Engineer: The target is the molybdopterin synthase sulfur carrier subunit from Acidobacteriaceae.

Target sequence: MRVLYFGVLKDVVGREREEVELAEGSSVAILLESIQQRQQTRPKLWASIAVAVNQEYVRPDILLHEGDEVALLPPVSGGLGEDYRCMSR

Starting minibinder sequence: SPEKIAEFKRLAEELWRRAGSSDEPARRFRAIIKGLESGRLVYSSSELSKLIRMAKRALKRVLAQ

A model of the two together, with the target as the first chain:
Amino acid sequence: MRVLYFGVLKDVVGREREEVELAEGSSVAILLESIQQRQQTRPKLWASIAVAVNQEYVRPDILLHEGDEVALLPPVSGGLGEDYRCMSR
Amino acid sequence: SPEKIAEFKRLAEELWRRAGSSDEPARRFRAIIKGLESGRLVYSSSELSKLIRMAKRALKRVLAQ
Repeated sequence: MRVLYFGVLKDVVGREREEVELAEGSSVAILLESIQQRQQTRPKLWASIAVAVNQEYVRPDILLHEGDEVALLPPVSGGLGEDYRCMSR
Repeated sequence: SPEKIAEFKRLAEELWRRAGSSDEPARRFRAIIKGLESGRLVYSSSELSKLIRMAKRALKRVLAQ
């Protein structure tokens, strides 16, 4: 599946997109755990992101399939407090 | 891209009018608009295009109900 990083997440991860391979039937929650383990920084950021699969916001229990597009979007305000008022690029 | 921000805002406002505060995408898009208008949030042209597609999809869902 293809993962797209929006806004400040690009700076945190160091790329705009990546191909991620997961076992068939893995959930969005499994994908997020995999990414968070690799980053090991800013756990409150990762706990507060929104996820869209194929252009629809989803809950973490939704199952992923090969060819899915998964967009990760940072919180706008309330999720991380005031520290994310800097430019997101 | 001021034009893309304006289009996203139009779609997000229409979604809010139809689906209201109980609709999670409507709430999220509205928060994004507030961030964009205040300057706290900056998205690229390509990210705005993706947001527009997401808003169109959410609006189609609501109109099909």

Analyst: Every structure and change in binding described here is predicted, not measured.

Engineer: In the first step, what does the binder edit Arg28→Glu do to predicted affinity?

Analyst: It reduces predicted affinity. Arg28, in the binder's second helix, lies against Tyr57 in a target loop, and with glutamate the binder has no reliable placement. A shorter, negative side chain probably suits that aromatic ring less well. Arg28 stays.

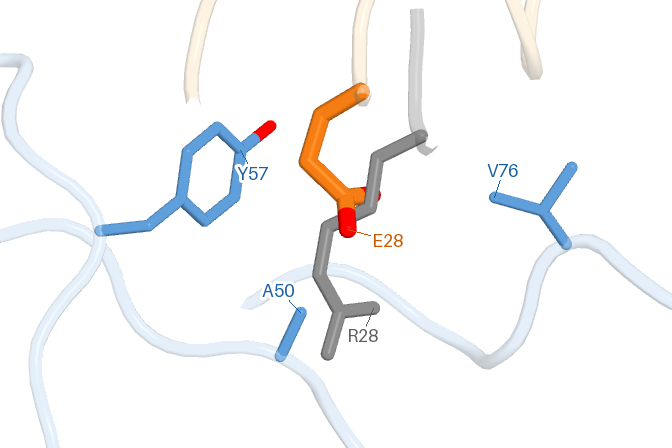
Binder edit Arg28→Glu, with the old side chain in gray, the new one in orange, and target Ala50, Tyr57 and Val76 in blue. Only one of the repeated predictions is pictured each time, with dashes for its possible hydrogen bonds; the text counts only contacts that most of the models share.

Engineer: Which way does computed affinity move with Phe29→His?

Analyst: It is predicted to stay about level. Phe29, in the same helix, also touches target Tyr57. Histidine keeps that contact and adds a hydrogen bond to it, perhaps offset by the cost of burying a more polar ring. The starting design remains the running best.

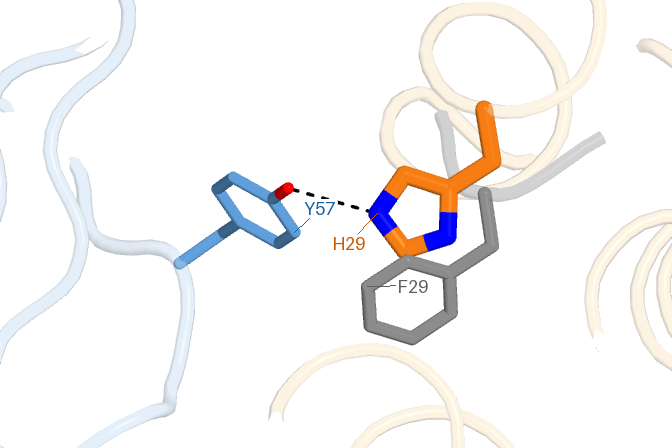
Binder edit Phe29→His beside target Tyr57.

Engineer: Would Arg57→Tyr hurt the binder's modelled grip?

Analyst: Yes, predicted binding weakens. From the third helix, binder Arg57 rests against target Gln55 and Glu56, forms a salt bridge with Glu56 and hydrogen-bonds to the backbone of target Asn54. Tyrosine gives no dependable bound structure, plausibly because this loop favors a flexible, positive partner. The edit is dropped.

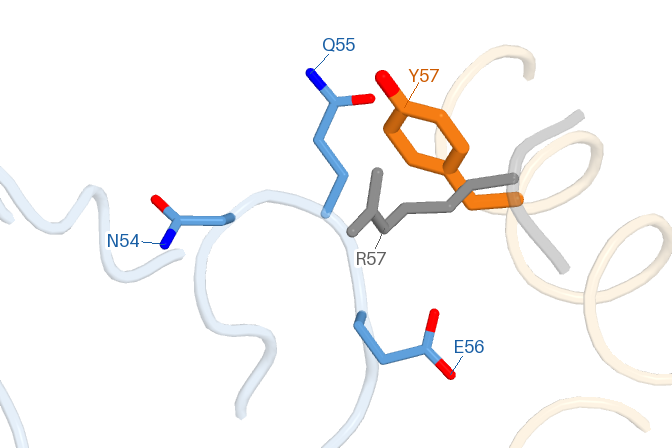
Binder edit Arg57→Tyr with target Asn54, Gln55 and Glu56.

Engineer: Imagine a binder that differs from the running best only by Ile32→Leu. How does it compare?

Analyst: Its predicted affinity is higher. Both side chains reach from the second helix to target Val76, so leucine's different branching may simply fit better. Binder Lys50 also no longer sits close to the like-charged target Arg17 in this model, though the contacts don't settle the cause. Leu32 joins the running best.

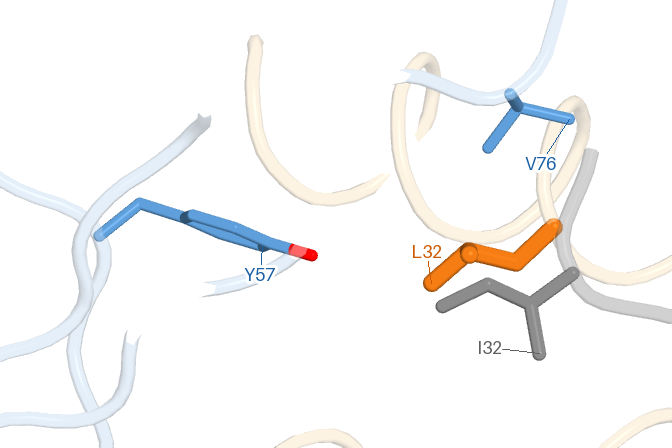
Binder edit Ile32→Leu near target Tyr57 and Val76.

Engineer: What does Arg28→Gln do to expected affinity?

Analyst: It sharply reduces predicted affinity. Arginine's contact with target Tyr57 gives way to an uncertain binding arrangement. Glutamine is neutral, so the negative charge of glutamate is unlikely to be the whole problem at this position. Arg28 is retained.

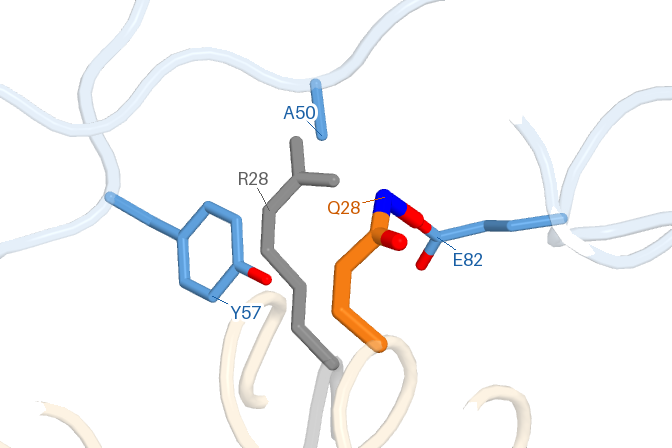
Binder edit Arg28→Gln with target Ala50, Tyr57 and Glu82.

Engineer: In which direction does Glu47→Tyr move predicted affinity?

Analyst: Steeply downward, in the prediction. Glu47, in the binder's third helix, touches target Phe6, hydrogen-bonds to the backbone of target Gly7 and forms a salt bridge with target Lys10. The tyrosine variant cannot be placed with confidence. A bulky, neutral ring probably cannot replace those polar links, and Glu47 stays.

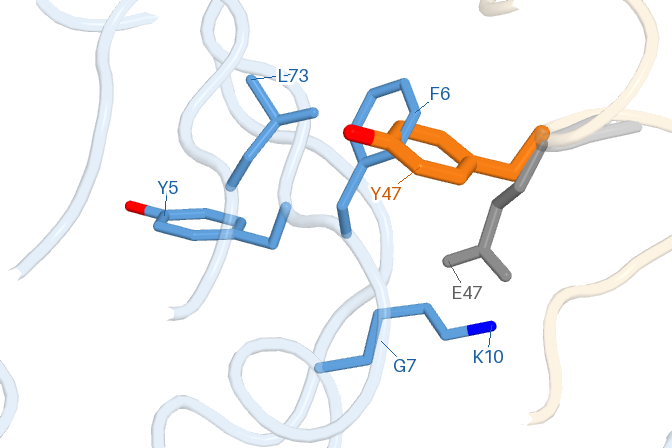
Binder edit Glu47→Tyr, laid onto the earlier design's pose, near target Phe6, Gly7 and Lys10.

Engineer: Would Gly39→Ala loosen the computed grip?

Analyst: Yes, predicted binding is far weaker. Gly39 sits in a binder loop without steady target contact, yet alanine leaves the complex poorly defined. The contacts don't explain this, although the loop may need a backbone shape that glycine adopts more easily. Glycine is kept.

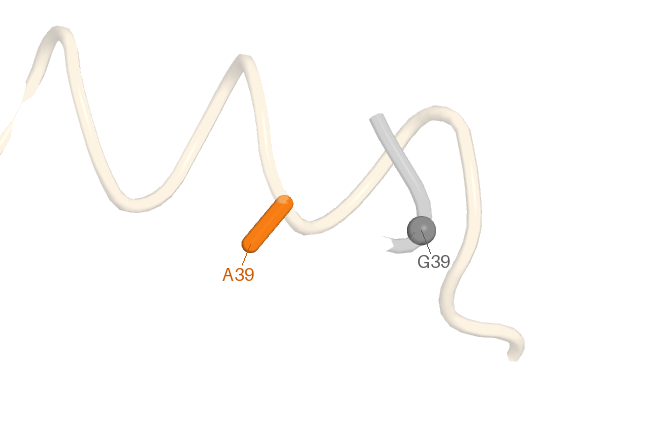
Binder edit Gly39→Ala, laid onto the earlier design's pose, with no target residue close enough to draw.

Engineer: Suppose the only change to the running best is Leu51→Arg. How does that compare?

Analyst: Its expected affinity is much lower. Leu51, in the third helix, meets Phe6 on a target strand, whereas arginine yields no convincing complex. A long, charged side chain is probably hard to accommodate at this hydrophobic spot. Leu51 stays.

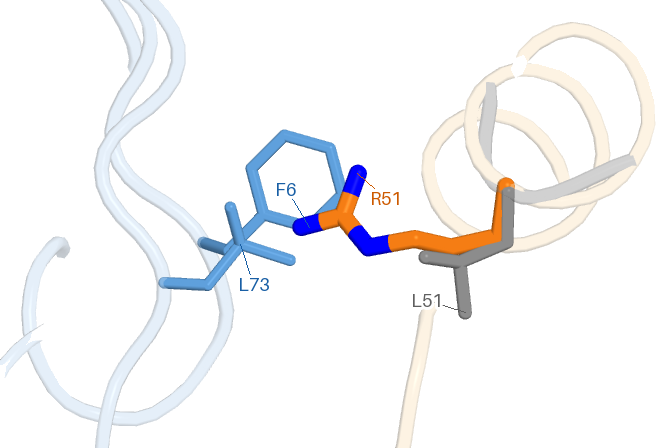
Binder edit Leu51→Arg, laid onto the earlier design's pose, beside target Phe6 and Leu73.

Engineer: What is the predicted effect of Arg40→Leu on affinity?

Analyst: A large computed reduction. Arg40, in a binder loop, only grazes target Val76 and Asp83, and with leucine the binder's position is uncertain. Such light contacts explain little. Attraction to Asp83 or a need for a polar loop surface might matter. The edit is discarded.

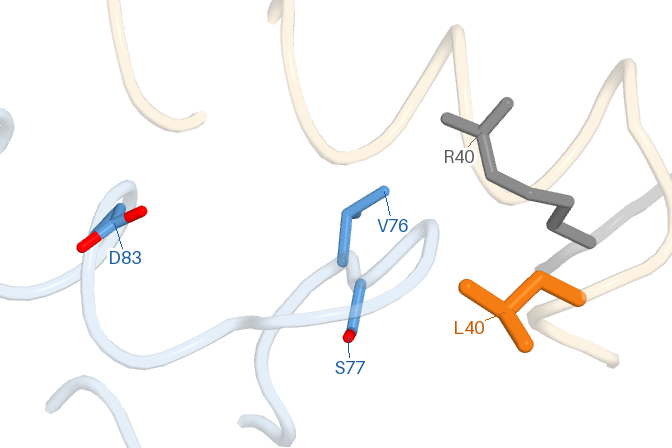
Binder edit Arg40→Leu with target Val76, Ser77 and Asp83.

Engineer: Where does modelled affinity go with Arg28→Met?

Analyst: It is predicted to fall a long way. Methionine could in principle lie against target Tyr57 as arginine does, but no reliable complex emerges. Length and hydrophobicity seem insufficient, which points toward arginine's flat, positive tip, a common partner for aromatic rings. Arg28 remains.

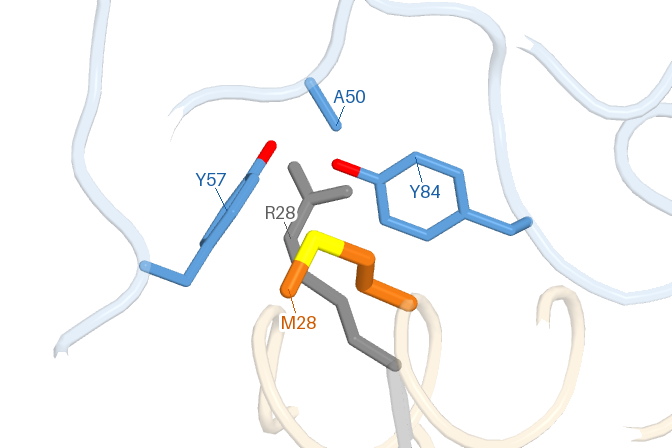
Binder edit Arg28→Met near target Ala50, Tyr57 and Tyr84.

Engineer: Would Phe29→His hurt the predicted grip, now that the binder carries Leu32?

Analyst: Yes, modelled binding weakens greatly. Phenylalanine contacts target Tyr57, but this time the histidine variant has no trustworthy placement. The same edit is roughly neutral alongside Ile32, so tolerance here may depend on that neighbor along the helix. Phe29 stays.

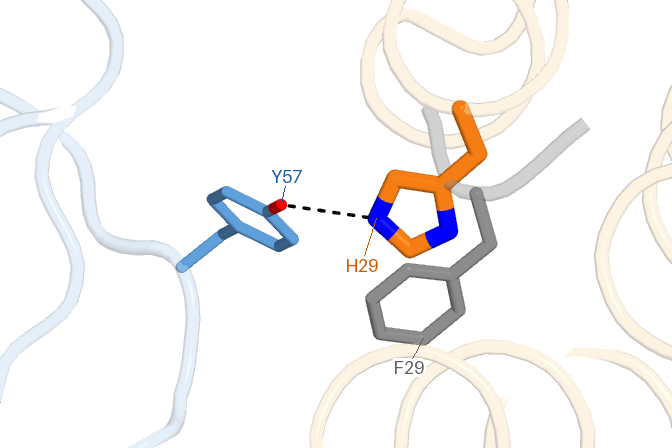
Binder edit Phe29→His next to target Tyr57.

Engineer: Picture the running best with just Arg57→Lys. How does it compare?

Analyst: Its computed affinity is higher. In the running best, binder Arg57 touches target Gln55 and Glu56 and forms the salt bridge, but lacks its original hydrogen bond to the target Asn54 backbone. Lysine keeps the packing and regains that bond, without the salt bridge. Its slimmer positive tip may fit this loop better. Lys57 is carried forward with Leu32.

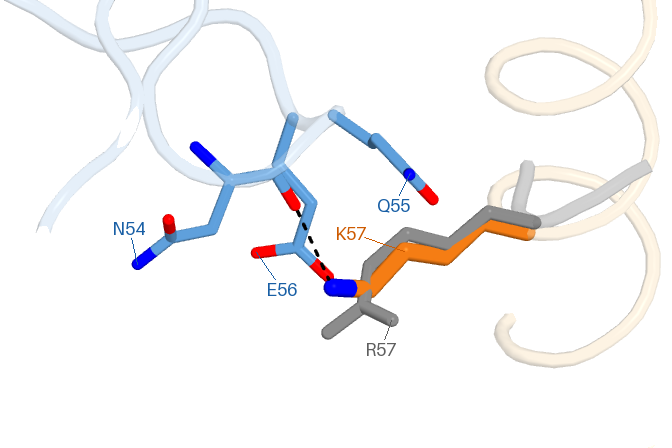
Binder edit Arg57→Lys with target Asn54, Gln55 and Glu56.

Engineer: What does Glu47→Met do to computed affinity?

Analyst: It greatly lowers predicted affinity. Glutamate engages target Phe6, Gly7 and Lys10, while methionine leaves the binding arrangement unresolved. Like tyrosine, it offers hydrophobic surface but no carboxylate, suggesting that the salt bridge and backbone hydrogen bond matter. Glu47 is kept.

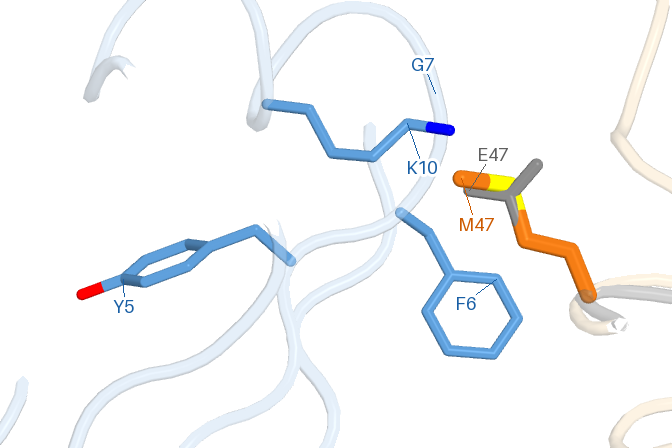
Binder edit Glu47→Met, laid onto the earlier design's pose, near target Phe6, Gly7 and Lys10.

Engineer: Which way does Arg28→Gln move expected affinity with Lys57 in the binder?

Analyst: Far downward, according to the prediction. This time glutamine does lie against target Tyr57, just as arginine does, so the contacts alone don't explain the loss. It is consistent with a need for arginine's charged group beyond simple packing. The running best is unchanged.

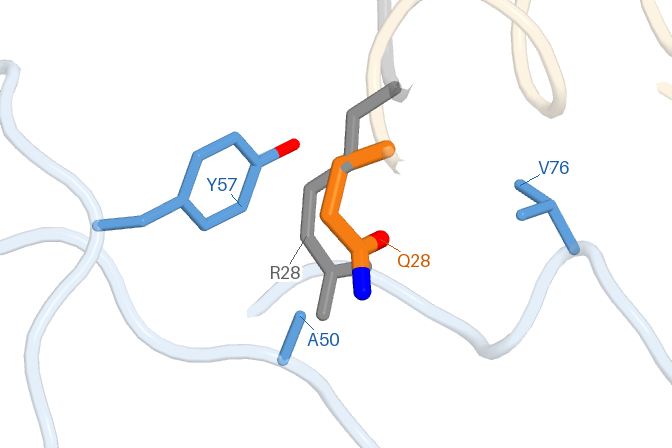
Binder edit Arg28→Gln with target Ala50, Tyr57 and Val76.

Engineer: Would Lys50→Phe hurt the binder's modelled hold?

Analyst: No, predicted binding improves greatly. Lys50, in the third helix, touches target Leu4 and Phe6, and in the running best is again near the positive target Arg17. Phenylalanine keeps that packing and also reaches target Gln55 and Ala71, although binder Leu51 loses its contact with Phe6. The ring probably covers this largely hydrophobic strand surface better while removing charge repulsion. Phe50 enters the running best.

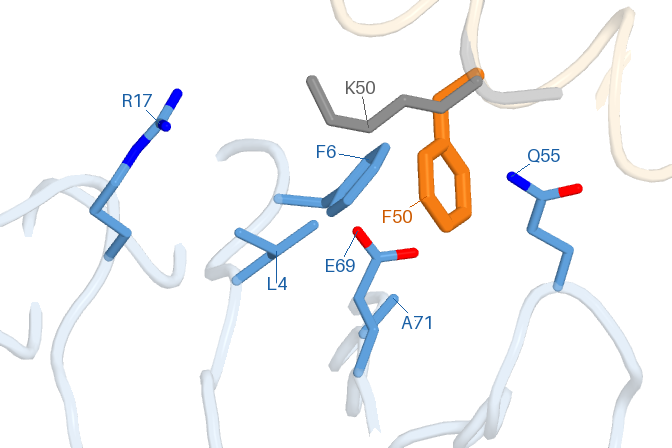
Binder edit Lys50→Phe among target Leu4, Phe6, Arg17, Gln55 and Ala71.

Engineer: Imagine changing only Met54→Tyr. How does that compare with the running best?

Analyst: Its predicted affinity is much lower. Met54, in the third helix, nestles against target Ala52, Gln55 and Tyr57, and tyrosine gives no well-defined complex. The rigid ring may be too bulky for a space that flexible methionine fits. Met54 stays.

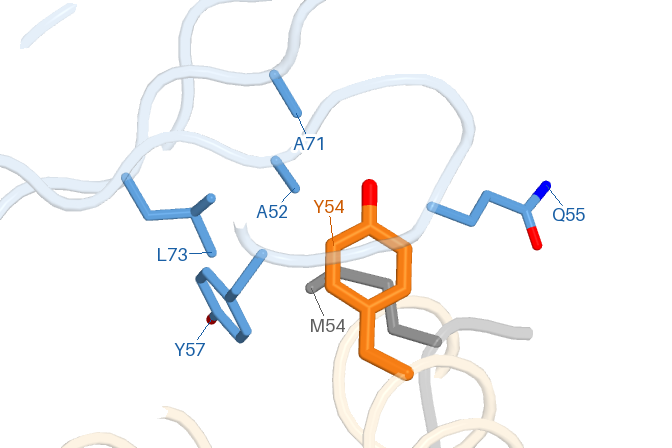
Binder edit Met54→Tyr near target Ala52, Gln55 and Tyr57.

Engineer: Which design comes out best overall?

Analyst: The one carrying Ile32→Leu, Arg57→Lys and Lys50→Phe. It is predicted to bind far better than the starting design, and its interface is modelled with confidence.

Final sequence: SPEKIAEFKRLAEELWRRAGSSDEPARRFRALIKGLESGRLVYSSSELSFLIRMAKKALKRVLAQ

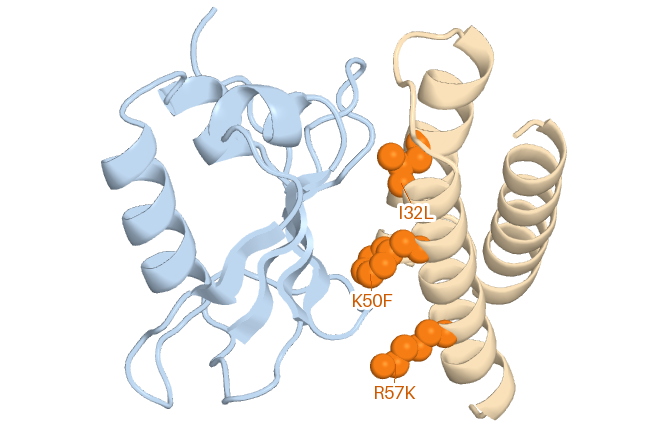
The whole final complex, with the target in pale blue, the binder in pale orange, and the side chains that differ from the start as orange spheres.

Engineer: What does this target want from a binder?

Analyst: The predictions favor hydrophobic cover for the target's strands, with polar partners alongside. On the binder's third helix, that means an aromatic Phe50 over target Leu4, Phe6 and Ala71, and a flexible Met54 against target Ala52. Flanking them are an acidic Glu47 for target Gly7 and Lys10, and a slim, positive Lys57 for the target loop from Asn54 to Glu56.

On the second helix, they favor Arg28 and Phe29 against target Tyr57, and Leu32 against target Val76. Binder Pro25, Leu41 and Tyr43 also make contact, but no step tests them.

The predictions argue against trading binder Arg28 for an acidic or neutral residue, removing the carboxylate at 47, or placing arginine at 51, tyrosine at 54 or 57, or histidine at 29 alongside Leu32. They also favor keeping the binder's loop residues Gly39 and Arg40, even though these make little or no contact with the target.